Substitutions in a minibinder against a bacterial DUF5680 protein

The starting design is a 94-residue minibinder that rests its first helix, several strands and a loop against its target, a bacterial DUF5680 domain-containing protein. All structures and binding effects described here are computed predictions, and none is an experimental measurement.

Target sequence: MTSYSPAELLAFILAAKRATYVGSGQKLLSYRLGSHDLQYFEGDWAYHDSYLGESDFIGEEAVYFRGQVVWAMNYFGRILRPERITSAQAGQMIKVSLTKMYAEGRFLGGFEHTEGGLTYVDTSEGDEAYFTGREWILREGEKVYELVYHGGLVK

Starting design: GLTLYERAQKVSNEVNVLLKELKAEGEAEDNLEKILEMVEETRQKINKVTDKYGIPRPEVTPVPRQYGKQRYLYVTVEFPGHPHLNQALWIKLK

The predicted pose of the binder on its target:
Amino acid sequence: MTSYSPAELLAFILAAKRATYVGSGQKLLSYRLGSHDLQYFEGDWAYHDSYLGESDFIGEEAVYFRGQVVWAMNYFGRILRPERITSAQAGQMIKVSLTKMYAEGRFLGGFEHTEGGLTYVDTSEGDEAYFTGREWILREGEKVYELVYHGGLVK
Amino acid sequence: GLTLYERAQKVSNEVNVLLKELKAEGEAEDNLEKILEMVEETRQKINKVTDKYGIPRPEVTPVPRQYGKQRYLYVTVEFPGHPHLNQALWIKLK
């Protein structure tokens, strides 16, 4: 059914993730009641991100090759200290940090970035085929946001 | 010319616009029978889009749903063989 390399899958995952954070992806109407849905296409590849919630949120990203779903991940993120960080501030820090990590050609394998008194940290185990991970934001040494994720190839 | 998947992207974009229009018009309407007519009209417009790009016509299915006291019409647009194009919307009923 599929005829693509692991490197091609990784490249598309990164392109799709970057596109959704820089606004080139298409916003869809809610697929589930109350969801926020984003779509991105490139060649034979398609990507759909669907999530529920705002400051505390849960979602799924899915990748299709030639109309067949081949990869997915789930994520659950929360603002832990709303008196110390807003959703907008956390979102901006996540966007900046993930953009830098994706520019290194990966979304796994750990990353840290400090800016404006906030420190973003991501850790993970595994690879594109099967992974788990966690990210968080520290402010003055205190965790103010966290997210857990997992995913991999599906068939 | 455009590949099959490039044509599919064009379809997805145009269908998205039509569904946003349907949501807005449907939520302004009190009468469910009129809303269902809007769904049928949208289905016909979607068929013209898919025909234009050589993509198979989707199945467009309206289904009543209720959560608490709030009623919705859940409309799905499902593309046989192209599930990556599937879209949906929730029309909040008055």

The binder's first helix runs from Tyr5, beside target Asp44 and Arg66, past the target strand carrying Gln39 and Phe41, to Asn16 and Lys20, which meet a target loop spanning Gln26 to Leu33. The binder's strands cover the later part of that loop, while binder His84 and Leu85 reach toward the target's strands. Each mutant is made from the reference, meaning the best design so far, and compared with it. The starting design is the first reference.

In the presence of Q9A, predicted binding to the target appears enhanced. Binder Gln9, in the first helix, lies against target Phe41, and alanine keeps that contact. A methyl group probably suits the aromatic ring better than a long polar side chain does, and alanine also favors helix formation. This mutant becomes the reference.

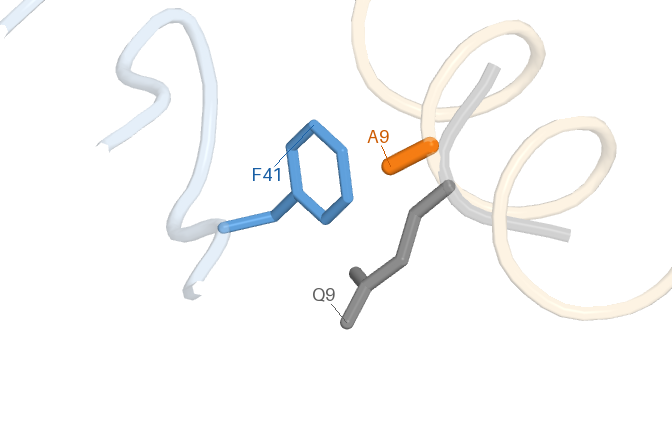
Q9A beside target Phe41, with the old side chain in gray, the new one in orange and the target in blue. The close-ups each come from a single predicted structure, whose polar contacts are dashed; the text goes by what most predictions agree on, which may be fewer bonds.

With L19P in place, modelled binding is far weaker than for the reference. Leucine and proline alike only graze target Leu29, but elsewhere on the helix binder Tyr5 loses contact with target Asp44, and binder Asn16 with target Leu28. Proline lacks the backbone hydrogen that a helix needs, so it likely distorts the helix that positions these residues. Leu19 stays.

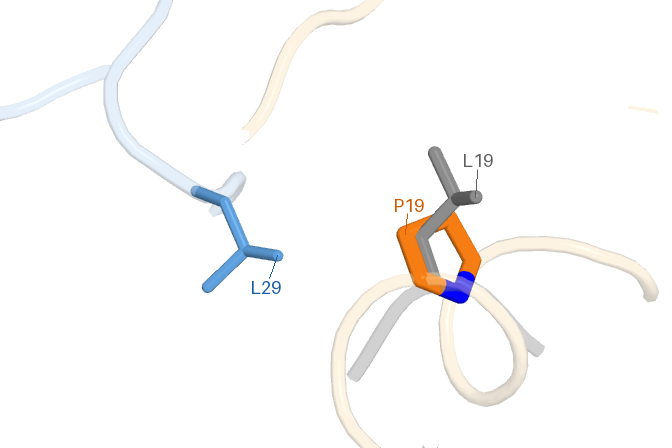
The L19P substitution, shown with target Leu29.

With H84R in place, the target is predicted to be engaged far worse than by the reference. From its binder loop, His84 nestles against target Ala46, Tyr64 and Gly67. Arginine keeps Ala46 and reaches Phe41, but gives up Tyr64 and Gly67. This suggests that a compact ring fits the site in a way that a long, charged chain cannot. His84 is retained.

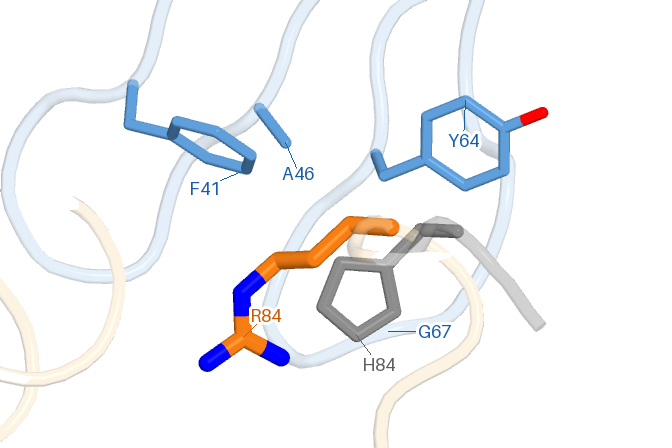
H84R among target Phe41, Ala46, Tyr64 and Gly67.

For the Y72Q mutant, we'd expect binding to be much weaker than the reference's. Tyr72, on the binder's second strand, presses against target Leu33, which glutamine hardly reaches. The broad ring presumably gives this hydrophobic side chain cover that a slimmer amide cannot supply. The substitution is dropped.

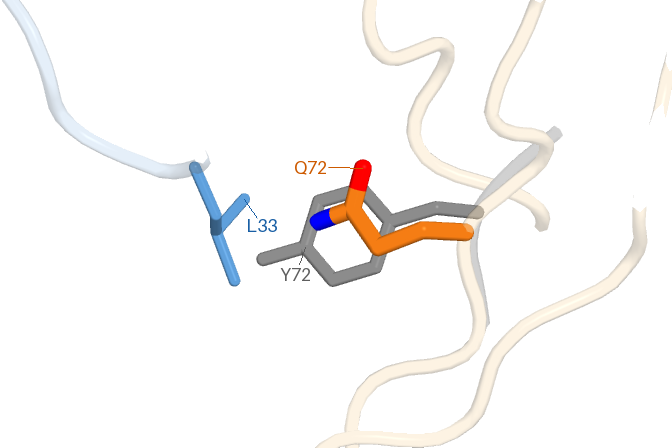
The Y72Q substitution, shown with target Leu33.

In the presence of K23H, computed binding appears enhanced. Lysine and histidine at this position in the binder's first helix both lean on target Leu29, so the contacts alone do not explain the gain. One possibility is that a ring offers the leucine a firmer surface than a flexible, charged chain. K23H joins Q9A in the reference.

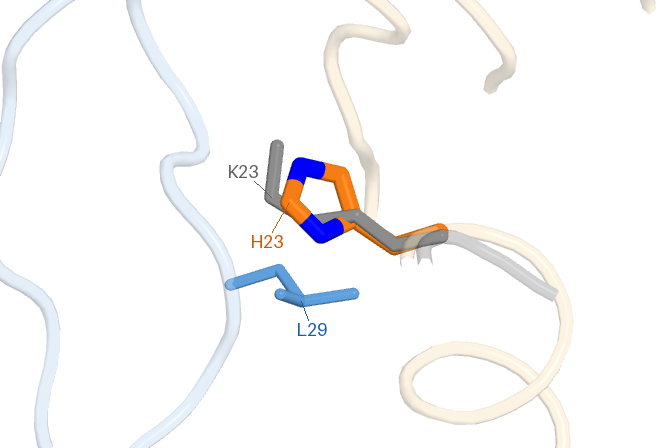
K23H next to target Leu29.

With L89Y in place, predicted binding is much weaker than for the reference. Tyrosine on the binder's third strand still meets target Leu29, but its surroundings change. Binder Tyr74 loses its hydrogen bond to the backbone of target Tyr31, binder Trp90 leaves target Ser30, and binder Asn16 moves its hydrogen bond from target Gln26 to the backbone of Lys27. The bulky ring probably crowds the target loop out of position. Leu89 stays.

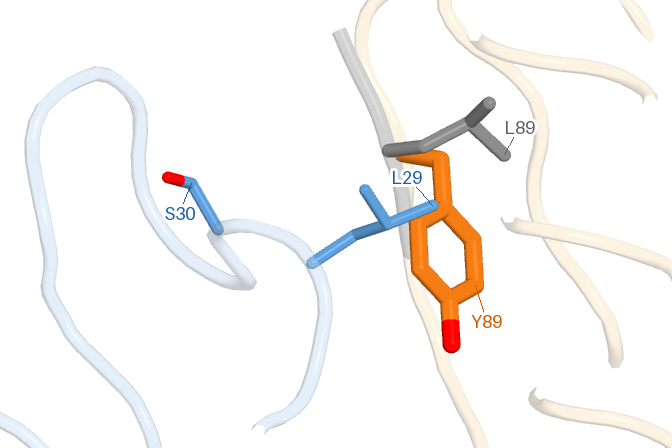
L89Y with target Leu29 and Ser30.

With K20H in place, the target is modelled as being engaged about as well as by the reference. Lys20, in the binder's first helix, hydrogen-bonds to the backbone of target Lys27 and touches Leu29. Histidine loses that bond but contacts both Leu28 and Leu29, while binder Asn16 switches its bond from target Gln26 to the Lys27 backbone. These changes may cancel out, and the reference keeps Lys20.

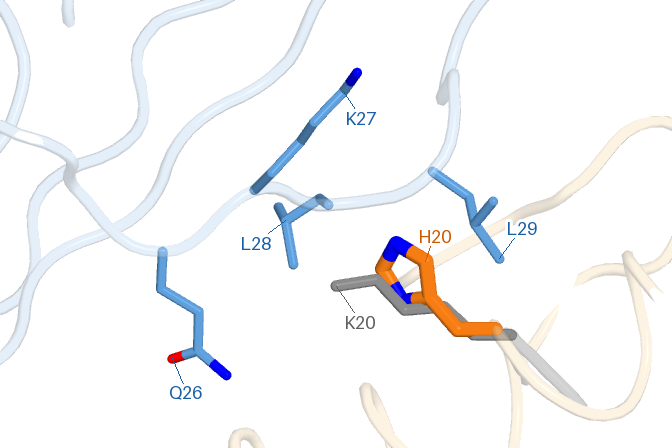
K20H alongside target Gln26, Lys27, Leu28 and Leu29.

For the L19N mutant, we'd expect weaker binding than the reference's. Like leucine, asparagine only brushes target Leu29, and binder Asn16 again trades target Gln26 for the Lys27 backbone. That trade also occurs in K20H without a net penalty. Taken with the proline result, a likelier explanation is that Leu19 supports the binder's own helix and fold, so it is kept.

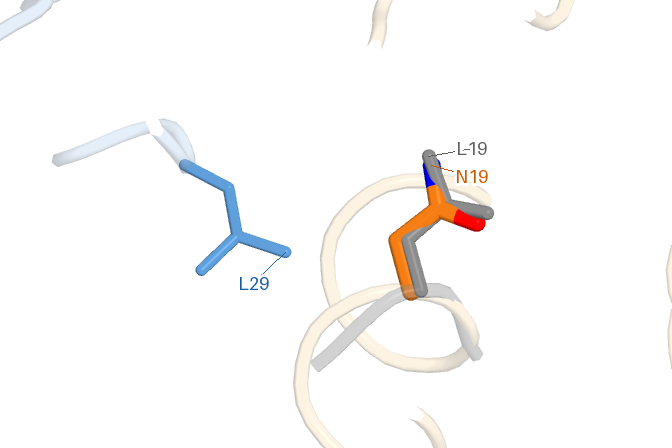
The L19N substitution, shown with target Leu29.

In the presence of N13K, predicted binding appears essentially unaffected. Binder Asn13, in the first helix, has only glancing contact with target Gln26, Gln39 and Phe41, whereas lysine settles against Gln26. The backbone of binder His84 gains a hydrogen bond to target Gln39, but bonds are lost from binder Asn16 to target Gln26 and from binder Trp90 to the backbone of target Tyr31. The exchange seems roughly even, and N13K is not carried forward.

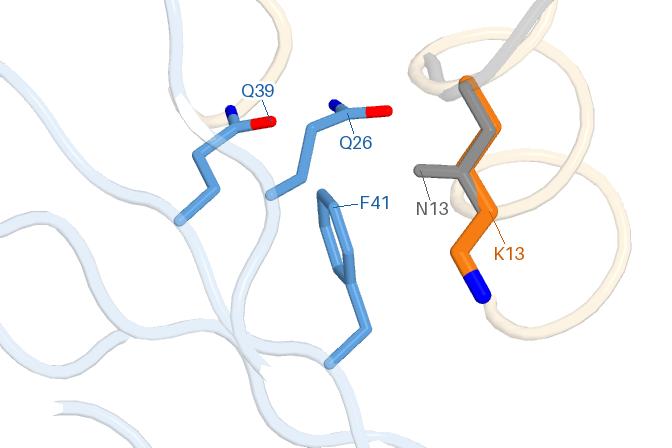
N13K near target Gln26, Gln39 and Phe41.

With N16Q in place, computed binding is weaker than for the reference. Binder Asn16 hydrogen-bonds to target Gln26 and rests on Leu28. Glutamine keeps both interactions, adds packing against Gln26 and forms a bond to target Gln39, so the contacts do not account for the decline. A longer side chain may cost more to hold in position than its new bond repays. The helix keeps Asn16.

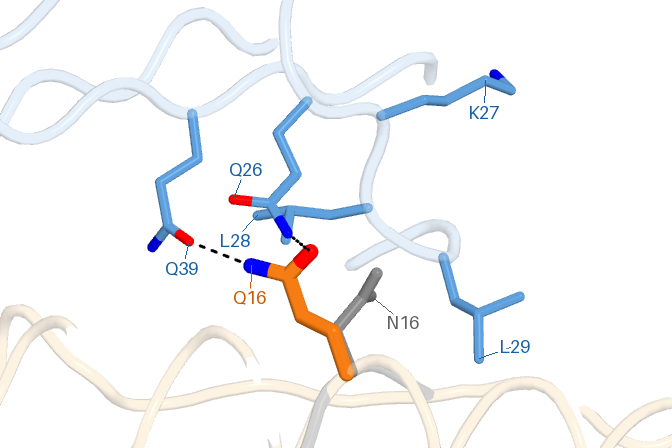
N16Q with target Gln26, Lys27, Leu28, Leu29 and Gln39.

With L89M in place, the target is predicted to be engaged about as well as by the reference. Methionine lies against target Leu29 as leucine does, without the neighboring losses seen with tyrosine. This strand position seems to accept a nonpolar side chain of roughly leucine's size. With no clear gain, Leu89 remains.

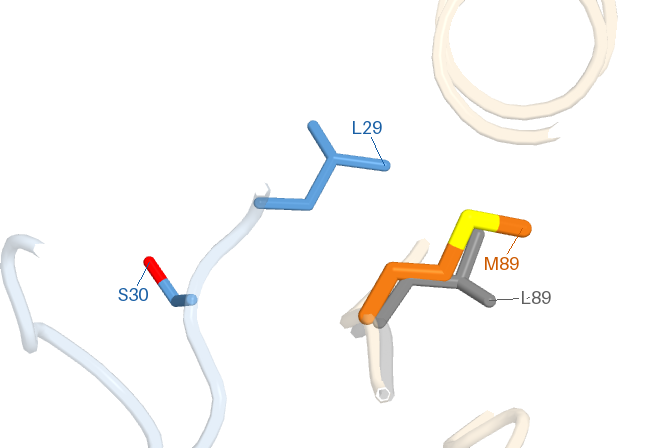
L89M with target Leu29 and Ser30.

For the P64L mutant, we'd expect binding on par with the reference's. Position 64 lies on the binder's first strand, where neither proline nor leucine makes lasting contact with the target. That probably explains why the change matters so little, and the reference is unchanged.

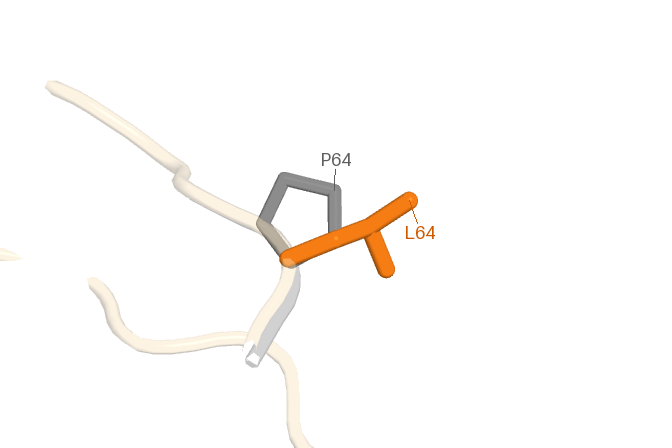
The P64L substitution, with no target residue close enough to be drawn.

In the presence of L85I, modelled binding appears enhanced. Both side chains reach from the binder loop to target Phe41, and elsewhere binder Thr3 gains a hydrogen bond to target Asp44. Isoleucine is similarly hydrophobic but branches nearer the backbone, which may adjust how the binder sits, although the link to that new bond is uncertain. L85I joins Q9A and K23H in the reference.

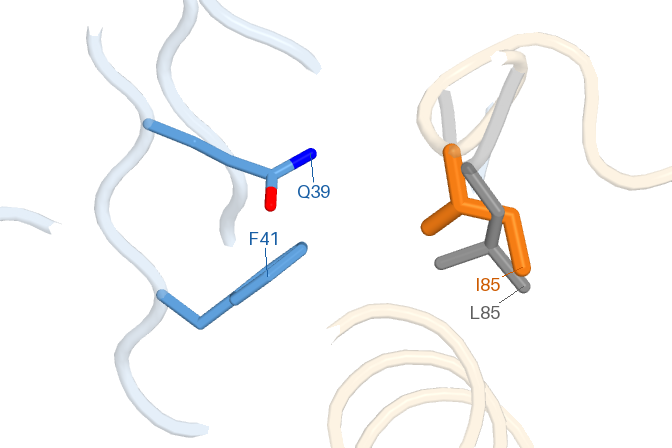
L85I beside target Gln39 and Phe41.

With A9M in place, predicted binding is weaker than for the reference. Methionine still touches target Phe41, but binder Thr3 loses its bond to target Asp44 and binder Glu6 parts from target Gly43. Polar glutamine and nonpolar methionine both fare worse than alanine here, which points to size: a long side chain probably holds this end of the helix away from the target. Ala9 stays.

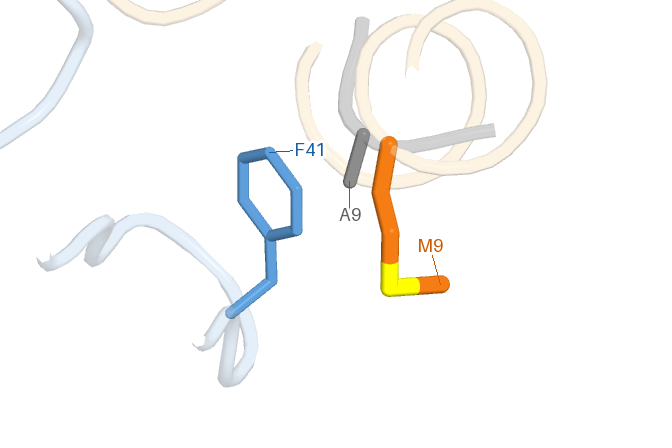
A9M next to target Phe41.

With Y5W in place, the target is expected to be engaged about as well as by the reference. Binder Tyr5, early in the first helix, lies against target Asp44 and Arg66 and hydrogen-bonds to the Arg66 backbone. Tryptophan keeps the packing and extends it to target Gly67, but the bond disappears and binder His84 loses touch with target Ala46. The larger ring may just offset those losses, and Tyr5 is retained.

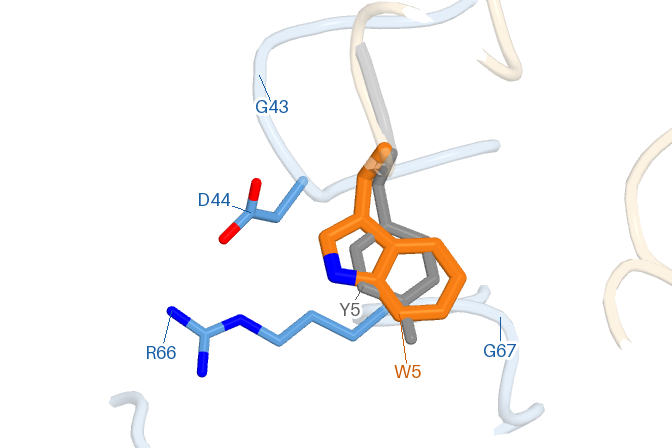
Y5W among target Gly43, Asp44, Arg66 and Gly67.

The best design overall carries Q9A, K23H and L85I. Its predicted binding is far better than the starting design's, and its interface is modelled with confidence.

Final design: GLTLYERAAKVSNEVNVLLKELHAEGEAEDNLEKILEMVEETRQKINKVTDKYGIPRPEVTPVPRQYGKQRYLYVTVEFPGHPHINQALWIKLK

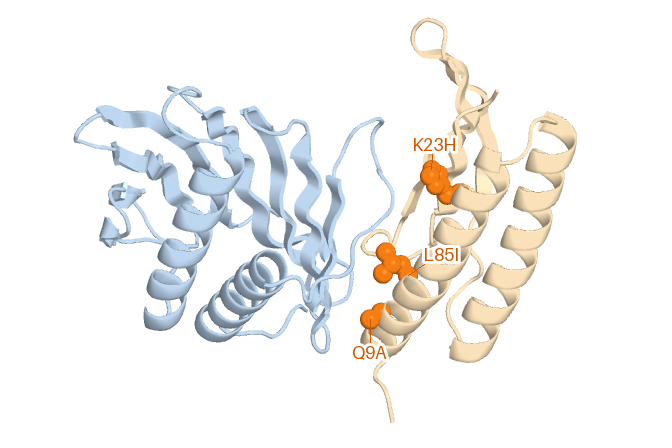
The whole final complex, with the target in pale blue, the binder in pale orange and the side chains that differ from the start as orange spheres.

Against this target, the predictions favor well-fitted cover for the hydrophobic side chains of Phe41, Leu29 and Leu33. At target Phe41, they prefer a small alanine at binder position 9 and isoleucine at 85. At target Leu29, they prefer histidine to lysine at binder position 23, with leucine or methionine at 89. Target Leu33 appears to need the aromatic ring of binder Tyr72, and the site formed by target Ala46, Tyr64 and Gly67 suits the compact ring of binder His84. Hydrogen bonds from binder Thr3, Tyr5, Ser12, Lys20, Tyr74 and Trp90 surround this packing, many of them to the target's backbone.

Binder positions 5, 13, 20 and 64 tolerate the substitutions tried, without predicted benefit. The predictions argue against long side chains at 9, glutamine at 16 or 72, arginine at 84 and a bulky tyrosine at 89. They also favor keeping helix-friendly leucine at 19 over proline or asparagine, even though that position scarcely meets the target.